Side-chain replacements in a minibinder against SelD

The binder covered an exposed β-strand of the selenide, water dikinase SelD from Gammaproteobacteria, together with a largely hydrophobic patch beside it. Nothing here was measured: all structures and effects are predictions.

Target sequence: YDLGNGTSIISTTDFFMPIVDNPFDFGRIAATNAISDIFAMGGKPLMAIAILGWPINTIPPEVAREVIDGGRFACQQAGIALAGGHSIDAPEPIFGLAVTGVVPTERVKRNSTA

Starting binder, 74 residues: SKRFRLKITMKFIDYDENGNEVVEGEIDIDEEFEAEEEDILSIVEKITLSAFFLLMKSPARRLSLTIIIYPVDN

Here is the predicted structure of the unmutated complex.
């Protein structure tokens, strides 16, 4: 990327402790919300990473894959890549998709100072 | 190295008995820092992971995180 003149980095994440009925839909919705937040700030989403916290003895690999697949689907619809992820052993389930993008700096300075 | 402005907003969110979102806490950071431009995405990732661990320690059910970084020319 190029943080030359007039460009800002934006990253948005929505972490929540899912009560998950459908892992694919959870992943898709989390990614869509994070992407929408970038657009709402006037930004261009560029990439995403998935962050899963889960008690390691309670997450079958297929559930984690379904969550990631849902996030990837939403990223593909927005024209960005799900570039990677982190799995963290946690006492409670937590999920978030961190979407990073760029926005003209003049736009974020107005939002910051208004 | 370059100088950057860092803005972080973390909202710790729970739900009322009707299912409406309630912001139970907010952390706002507005600082300047120096870094190499190539390290900015790594810094974003580290802040994001820190927010994850903060949610783990919190009674809240959700955390909304926004990070903004831009170069400053002062």
């Amino acid at each position: 990327y190029d943080l030359g003149n007039g460009t800002s980095i934006i990253s948005t994440t929505d972490f929540f402790m899912p009560i998950v009925d459908n892992p694919f839909d959870f992943g898709r919705i989390a990614a869509t919300n994070a992407i929408s937040d970038i657009f709402a700030m006037g930004g261009k989403p560029l990439m995403a990473i998935a962050i899963l916290g889960w008690p390691i003895n309670t997450i079958p690999p297929e559930v984690a894959r379904e969550v990631i697949d849902g996030g990837r689907f939403a990223c593909q619809q927005a024209g960005i890549a799900l570039a990677g992820g982190h799995s963290i052993d946690a006492p409670e389930p937590i999920f978030g998709l961190a979407v990073t993008g760029v926005v003209p700096t003049e736009r974020v300075k107005r939002n910051s100072t208004a | 190295s370059k100088r950057f402005r860092l803005k972080i907003t973390m909202k710790f969110i729970d739900y009322d008995e009707n299912g409406n979102e309630v912001v139970e806490g907010e952390i706002d950071i507005d600082e300047e820092f120096e870094a190499e431009e190539e390290d900015i995405l790594s810094i974003v990732e580290k802040i994001t992971l820190s927010a994850f661990f903060l949610l783990m320690k919190s009674p809240a059910r959700r955390l909304s995180l926004t990070i903004i970084i831009y170069p400053v020319d002062n």

The binder's third strand paired with the target backbone from I9 to M17, and its helix lay across target F15, I51, I88 and I94. Each round made replacements in the best binder so far, called the parent sequence. Below, residues belong to the binder unless marked as the target's.

Round 1. The replacements were E38D, R62Y and I67L. E38 had no steady contact, R62 formed a salt bridge with target D14 and lay against F16, and I67 paired with target S11. The variant came out behind in the prediction. L67 kept the pairing, while Y62 offered target D14 only a neutral hydrogen bond, so the lost charge pair may have contributed.

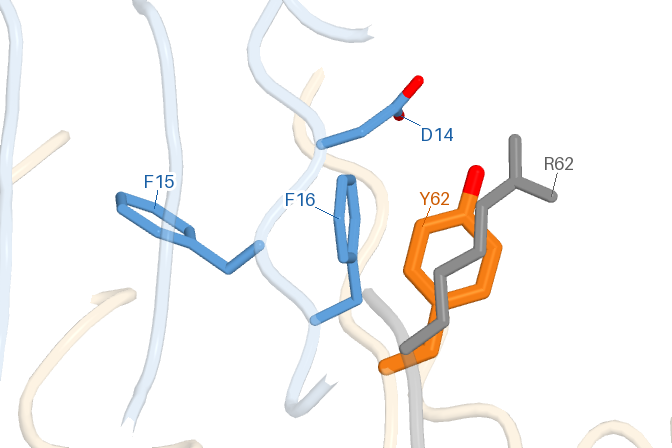
R62Y beside target D14, F15 and F16, with the old side chain gray, the new one orange and target residues blue. The close-ups each come from a single predicted structure, whose polar contacts are dashed; the discussion ignores those that don't recur across predictions.

Round 2. L63V and L65Y altered strand residues that paired with and rested on target F15 and T13, respectively. The result was a poorer predicted binder. Both backbone pairings survived, and Y65 added hydrogen bonds to target T12 and T13 and contact with F15. These contacts did not explain the decline.

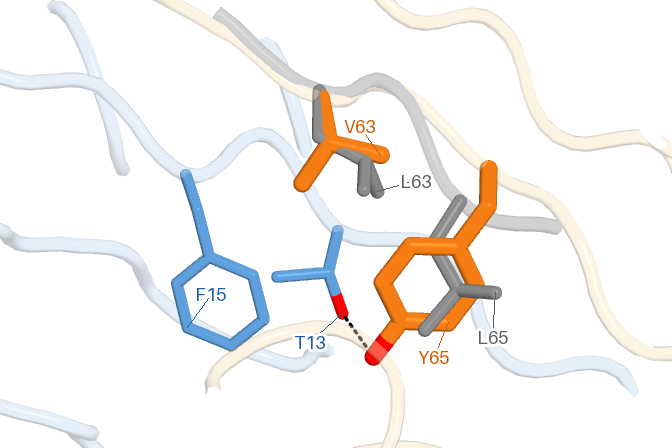
L65Y and L63V with target T13 and F15.

Round 3. F52I, L63Y and I67M were combined. From the helix, F52 touched target F15, I51, G53, I88 and I94, while L63 and I67 rested on target F15 and S11. This design was inferior by the score. Y63 gained target I94, but I52 retained only F15 and I51, and M67 no longer packed against S11. Isoleucine probably could not span the patch as the ring had.

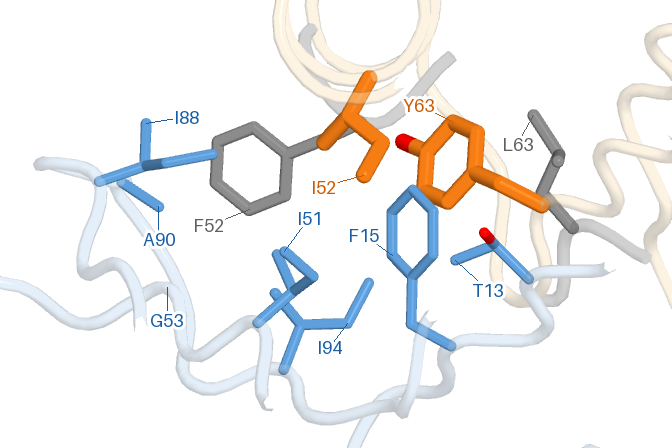
F52I and L63Y among target F15, I51, G53, I88 and I94.

Round 4. L55F changed a helix residue lying on target F15, and P71K a strand residue that grazed target L3, G4 and T7. The prediction was about level with the parent sequence. F55 extended to target F16, M17 and I94, and K71 hydrogen-bonded to the backbone of target L3, but the wider contact brought no evident benefit.

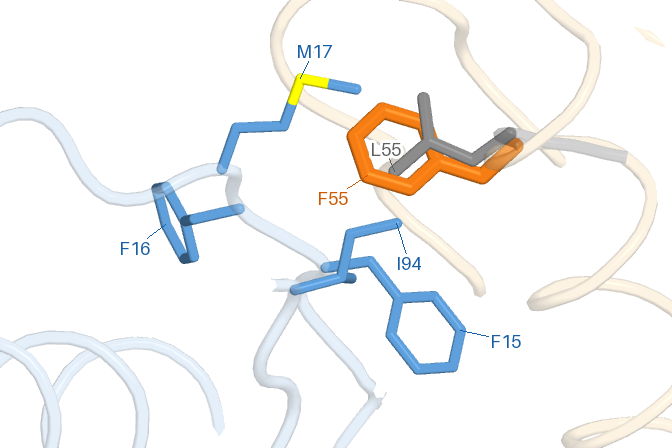
L55F with target F15, F16, M17 and I94.

Round 5. E37H, F52L and R62Y came next. E37 hydrogen-bonded to target Y1 and L3 near the like-charged D2, F52 covered the hydrophobic patch, and R62 paired with target D14. The combination fell behind in the prediction. H37 merely rested on target L3, L52 lost target I51 and G53, and Y62 gave up the salt bridge. Any of these losses could have mattered.

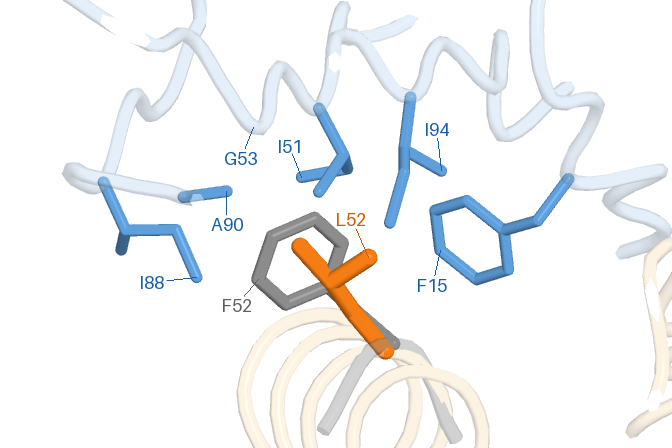
F52L among target F15, I51, G53, I88 and I94.

Round 6. F53Y and L55M altered helix residues touching target I88 and F15, respectively. The variant was a better predicted binder and became the parent sequence. Y53 stayed on target I88, while M55 reached F16 and I94 as well as F15. Flexible methionine may have fitted this edge well, although the two replacements were not separated.

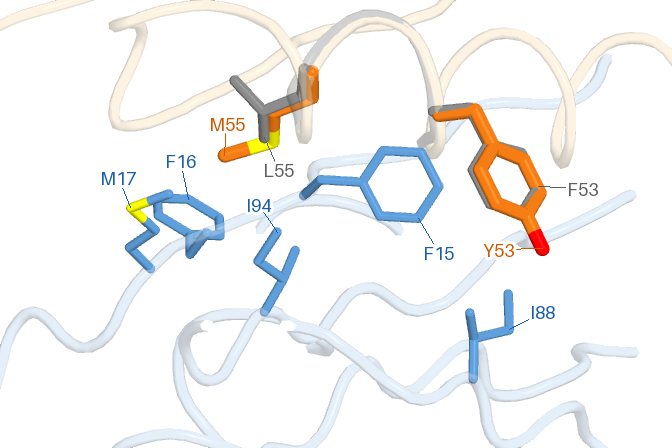
L55M and F53Y with target F15, F16, I88 and I94.

Round 7. The replacements were E37P, F52H and R61H. E37 now simply sat near target D2, F52 occupied the patch, and R61 paired with and lay on target M17 while hydrogen-bonding to the P18 backbone. The design came out far behind in the prediction. P37 only brushed target Y1, H61 lost the P18 bond, and H52 bonded to the target I94 backbone but left G53. A polar ring in a nonpolar site and a proline in the helix were both plausible costs.

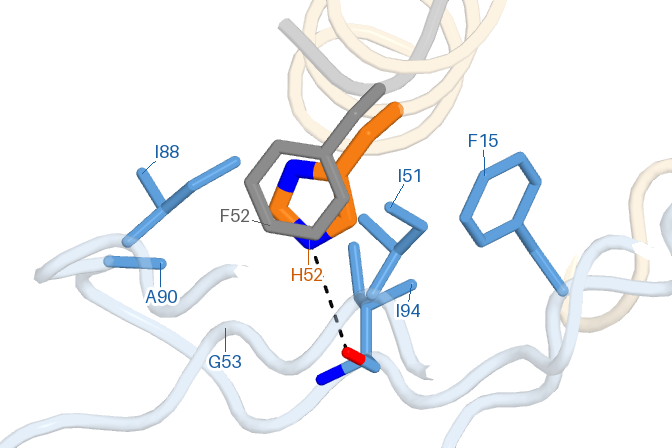
F52H among target F15, I51, G53, I88 and I94.

Round 8. E37D, F52L and S64F changed the acid near target D2, the ring on the patch and a serine skimming target T13 and D14. The variant proved inferior by the score. The new aspartate hardly reached target L3, and F64 lay against the target's D37. L52 again lost target I51 and G53, suggesting that leucine covered too little of the surface.

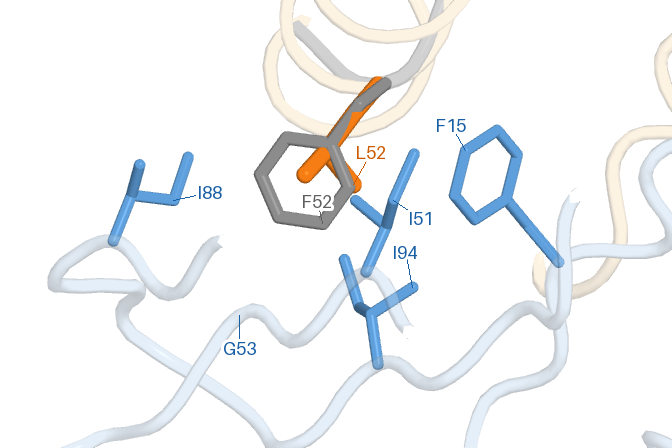
F52L with target F15, I51, G53, I88 and I94.

Round 9. F52W enlarged the ring on the patch, and I67L altered the residue paired with target S11. This was a much poorer predicted binder. L67 kept its pairing, and W52 kept the old contacts while adding target A90 and a hydrogen bond to the I94 backbone. Y53, however, lost target I88, so the larger ring may have shifted the helix.

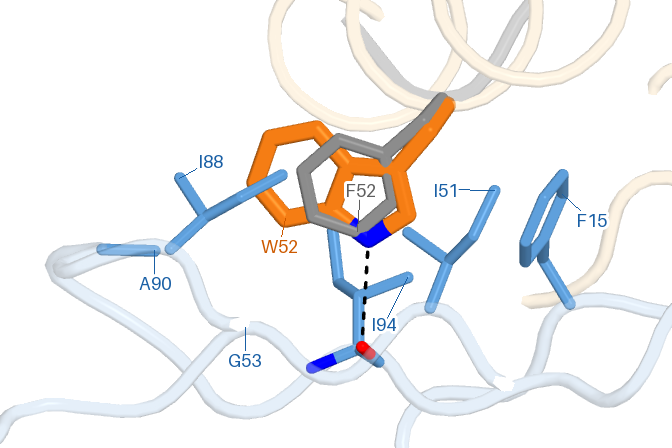
F52W among target F15, I51, G53, I88, A90 and I94.

Round 10. M55F and R61K replaced the methionine on target F15, F16 and I94 and the arginine holding target M17 and P18. The pair finished behind in the prediction. F55 added target M17, but K61 lost the backbone pairing and made only glancing contact. Since F55 had been tolerated in round 4, the loosened strand was the likelier cause.

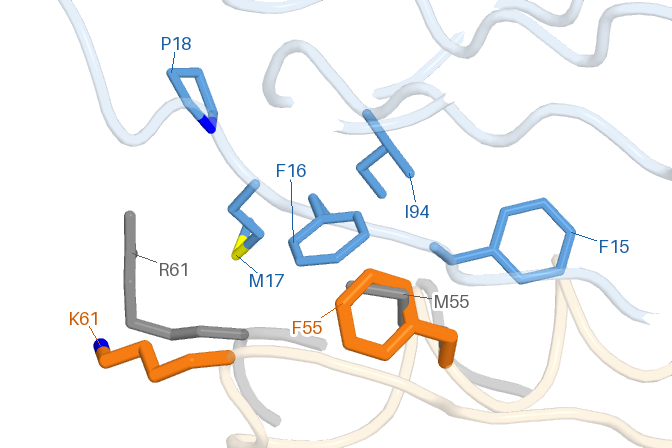
M55F and R61K with target F15, F16, M17, P18 and I94.

Round 11. T48E, Y53F and I69M were made together. In the helix, T48 lay on target T13, F15 and I51 and Y53 on target I88, while I69 paired with target I9. The design was far inferior by the score. F53 and M69 preserved their contacts, but E48 traded its own for target A98 and a hydrogen bond to S11. Placing a charge in this largely nonpolar site was probably costly.

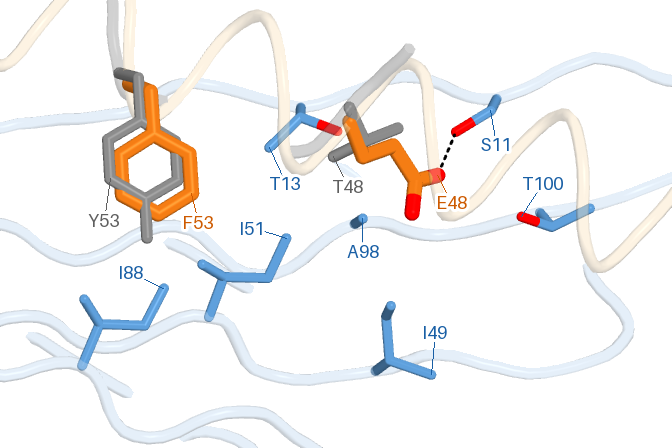
T48E and Y53F with target S11, T13, I51, I88 and A98.

Round 12. F52R, R61I and S64D replaced the ring on the patch, the arginine at target M17 and P18, and the serine near target D14. The prediction put this variant far behind. R52 hydrogen-bonded to target L52 and H86 but lost G53 and I94, I61 lost the bond to target P18, and D64 sat near the like-charged target D14. Both new charges appeared poorly placed.

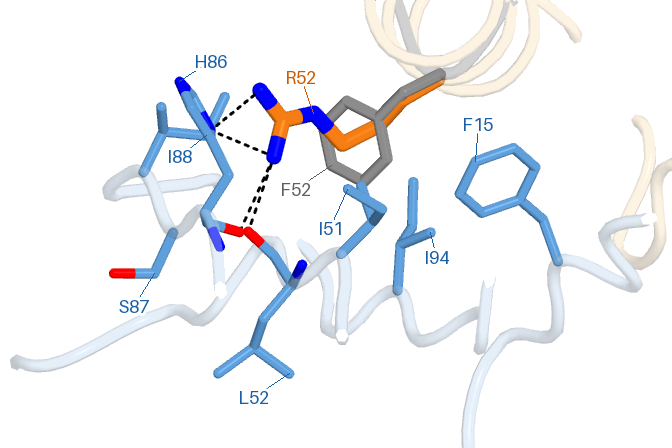
R52, introduced by F52R, with target F15, I51, L52, H86, I88 and I94.

Round 13. The replacements were V44I, M55L and P71Q. V44 in the helix grazed target S11 and T100, M55 lay on target F15, F16 and I94, and P71 touched target L3. By the score, little changed, and the parent sequence stayed. I44 remained peripheral, L55 kept only target F15, and Q71 hydrogen-bonded to the target G4 backbone. The effects were either small or offset one another.

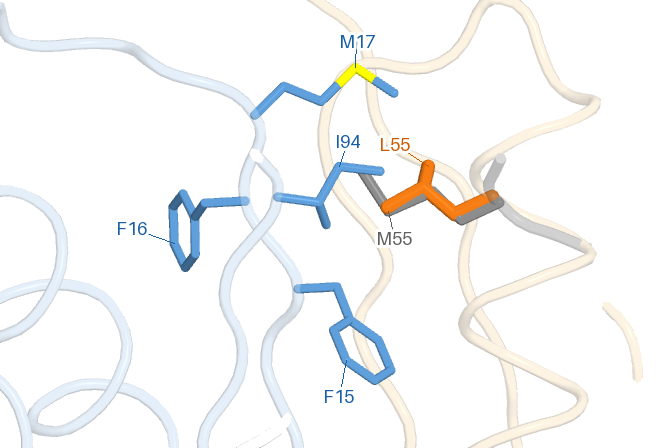
M55L with target F15, F16, M17 and I94.

Round 14. L49N, M56F and R61K changed a helix leucine on target I51 and H86, a helix methionine on target A90, and the arginine at target M17 and P18. A far poorer predicted binder resulted. F56 added target P91 and I94, but N49 scarcely met its former partners, and K61 kept only the backbone pairing. Lost nonpolar packing at 49 and 61 may have outweighed the gain.

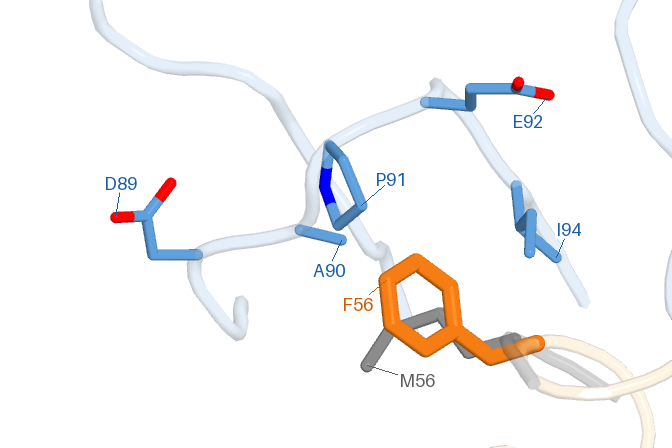
M56F beside target D89, A90, P91, E92 and I94.

Round 15. F52Y, Y53G and L65S altered residues resting on the patch, on target I88 and on target T13, respectively. The design was markedly inferior by the score. Y52 retained the phenylalanine's contacts, whereas G53 had no steady contact and S65 kept only its backbone pairing. The smaller residues probably left gaps, and glycine tends to weaken helices, though a cost from the tyrosine hydroxyl could not be excluded.

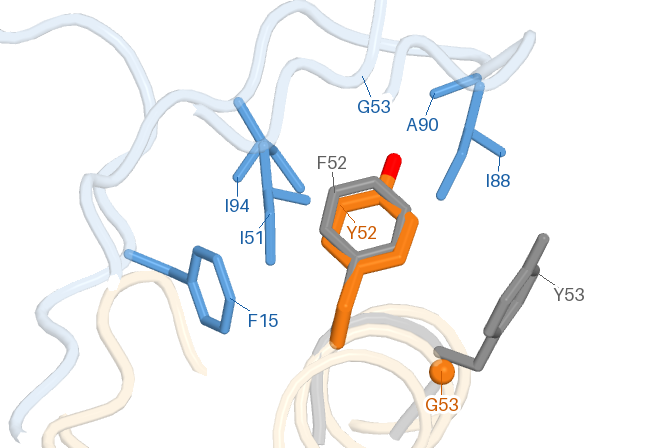
F52Y and Y53G with target F15, I51, G53, I88 and I94.

Round 16. E26V, E37F and S64K were combined. E26, in the second strand, had no steady contact, E37 sat near target D2, and S64 skimmed target T13 and D14. The variant came out ahead in the prediction and was carried forward. F37 packed against target L3, K64 lay loosely near target D14 and D37, and V26 stayed clear of the target. R61 also gained a salt bridge to target E92. Nonpolar packing and a better charge match may both have helped.

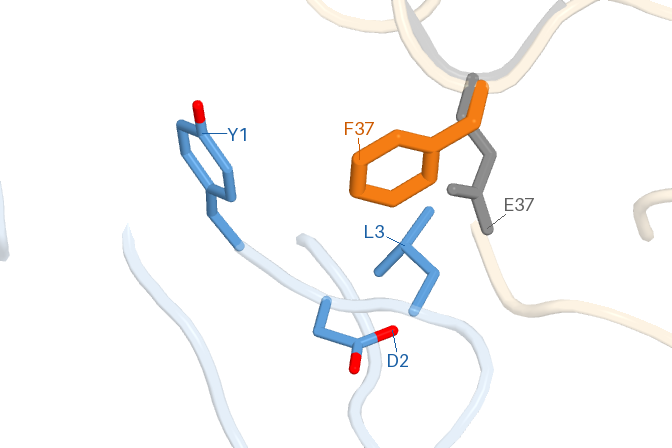
E37F with target Y1, D2 and L3.

Round 17. The replacements were N20D, L41P and I67V. N20 had no steady contact, L41 in the helix brushed target T100, and I67 paired with and rested on target S11. This was a poorer predicted binder. D20 stayed out of contact, P41 grazed target Y1, and V67 kept the pairing without the packing. The shorter side chain or a proline-distorted helix could have been responsible.

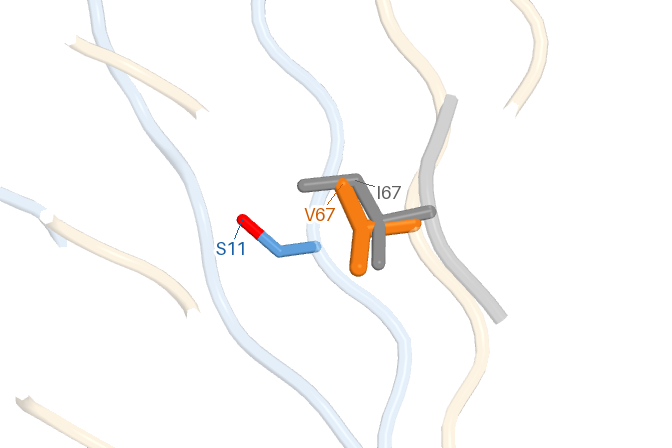
I67V with target S11.

Round 18. R61H and I68Y replaced the arginine engaging target M17 and E92 and a strand isoleucine on target I10, M41 and V108. The design came out far behind in the prediction. Y68 touched the same residues, and H61 held target M17 but lost the E92 salt bridge. That loss was a plausible cause, as was crowding by the tyrosine.

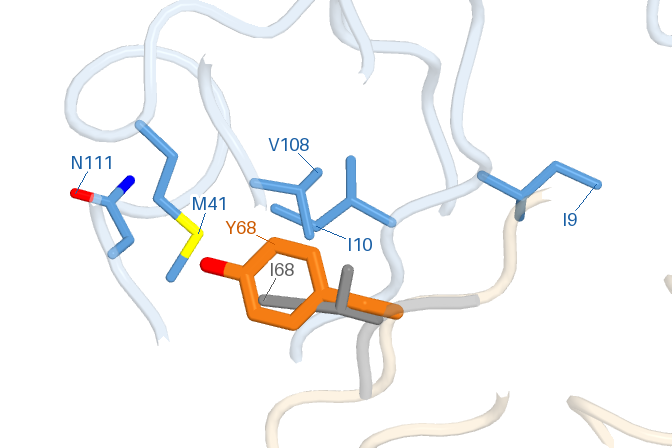
I68Y among target I9, I10, M41, V108 and N111.

Round 19. F4Y, Y53F and P71Q were made together. F4, in the first strand, and P71 both touched target L3, while Y53 lay on target I88. The variant was superior by the score and was retained. Y4 and F53 kept those contacts, and Q71 hydrogen-bonded to the target G4 backbone. The same bond had accompanied no gain in round 13, so the contacts did not clearly explain the improvement.

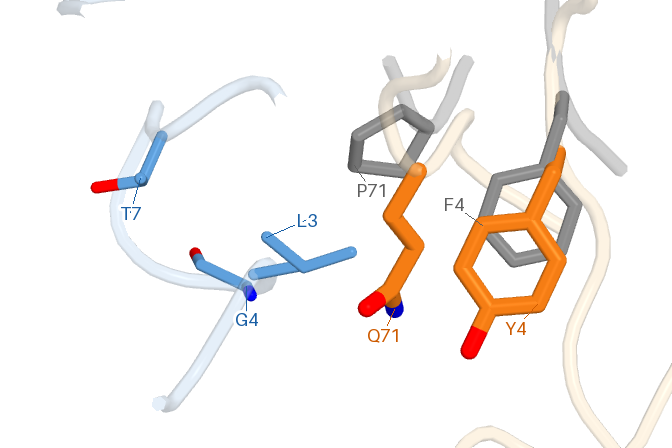
P71Q and F4Y with target L3, G4 and T7.

The round 19 design was the best overall and a far better predicted binder than the start, with a confidently modelled interface. It carried F4Y, E26V, E37F, L55M, S64K and P71Q, while position 53 had returned to phenylalanine.

Final binder: SKRYRLKITMKFIDYDENGNEVVEGVIDIDEEFEAEFEDILSIVEKITLSAFFLMMKSPARRLKLTIIIYQVDN

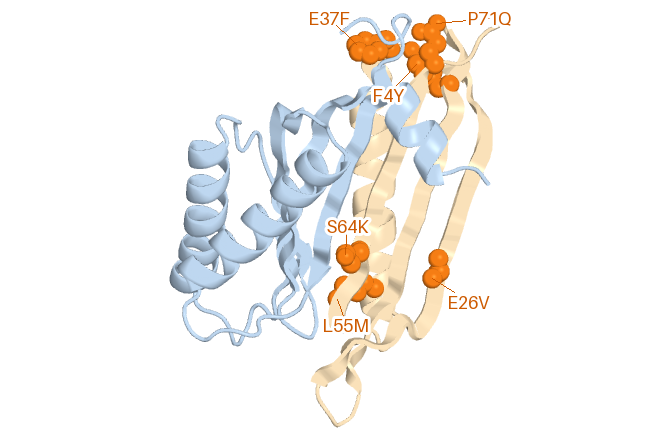
The final complex, with the target pale blue, the binder pale orange and side chains that differ from the start as orange spheres.

Because replacements came in groups, preferences at single positions remained inferences. The predictions favored a binder strand paired with target I9, S11, T13, F15 and M17, with aliphatic side chains at L63, L65, I67, I68 and I69. They also favored arginines at 61 and 62, facing target E92 and D14. On the helix, they favored phenylalanine at 52 across target F15, I51, G53, I88 and I94, and every variant that replaced it fell behind. Around it, the preferred set was a small uncharged T48, a nonpolar L49, an aromatic residue at 53 and methionines at 55 and 56, although 55 was fairly tolerant. F37 on target Y1 and L3 and a lysine at 64 belonged to the favored combination at the margins.

The predictions argued against charges in the hydrophobic patch, an acid beside target D14, proline or glycine in the helix, and trimming side chains that packed along the strand. Added bulk or extra hydrogen bonds did not reliably give a better predicted binder.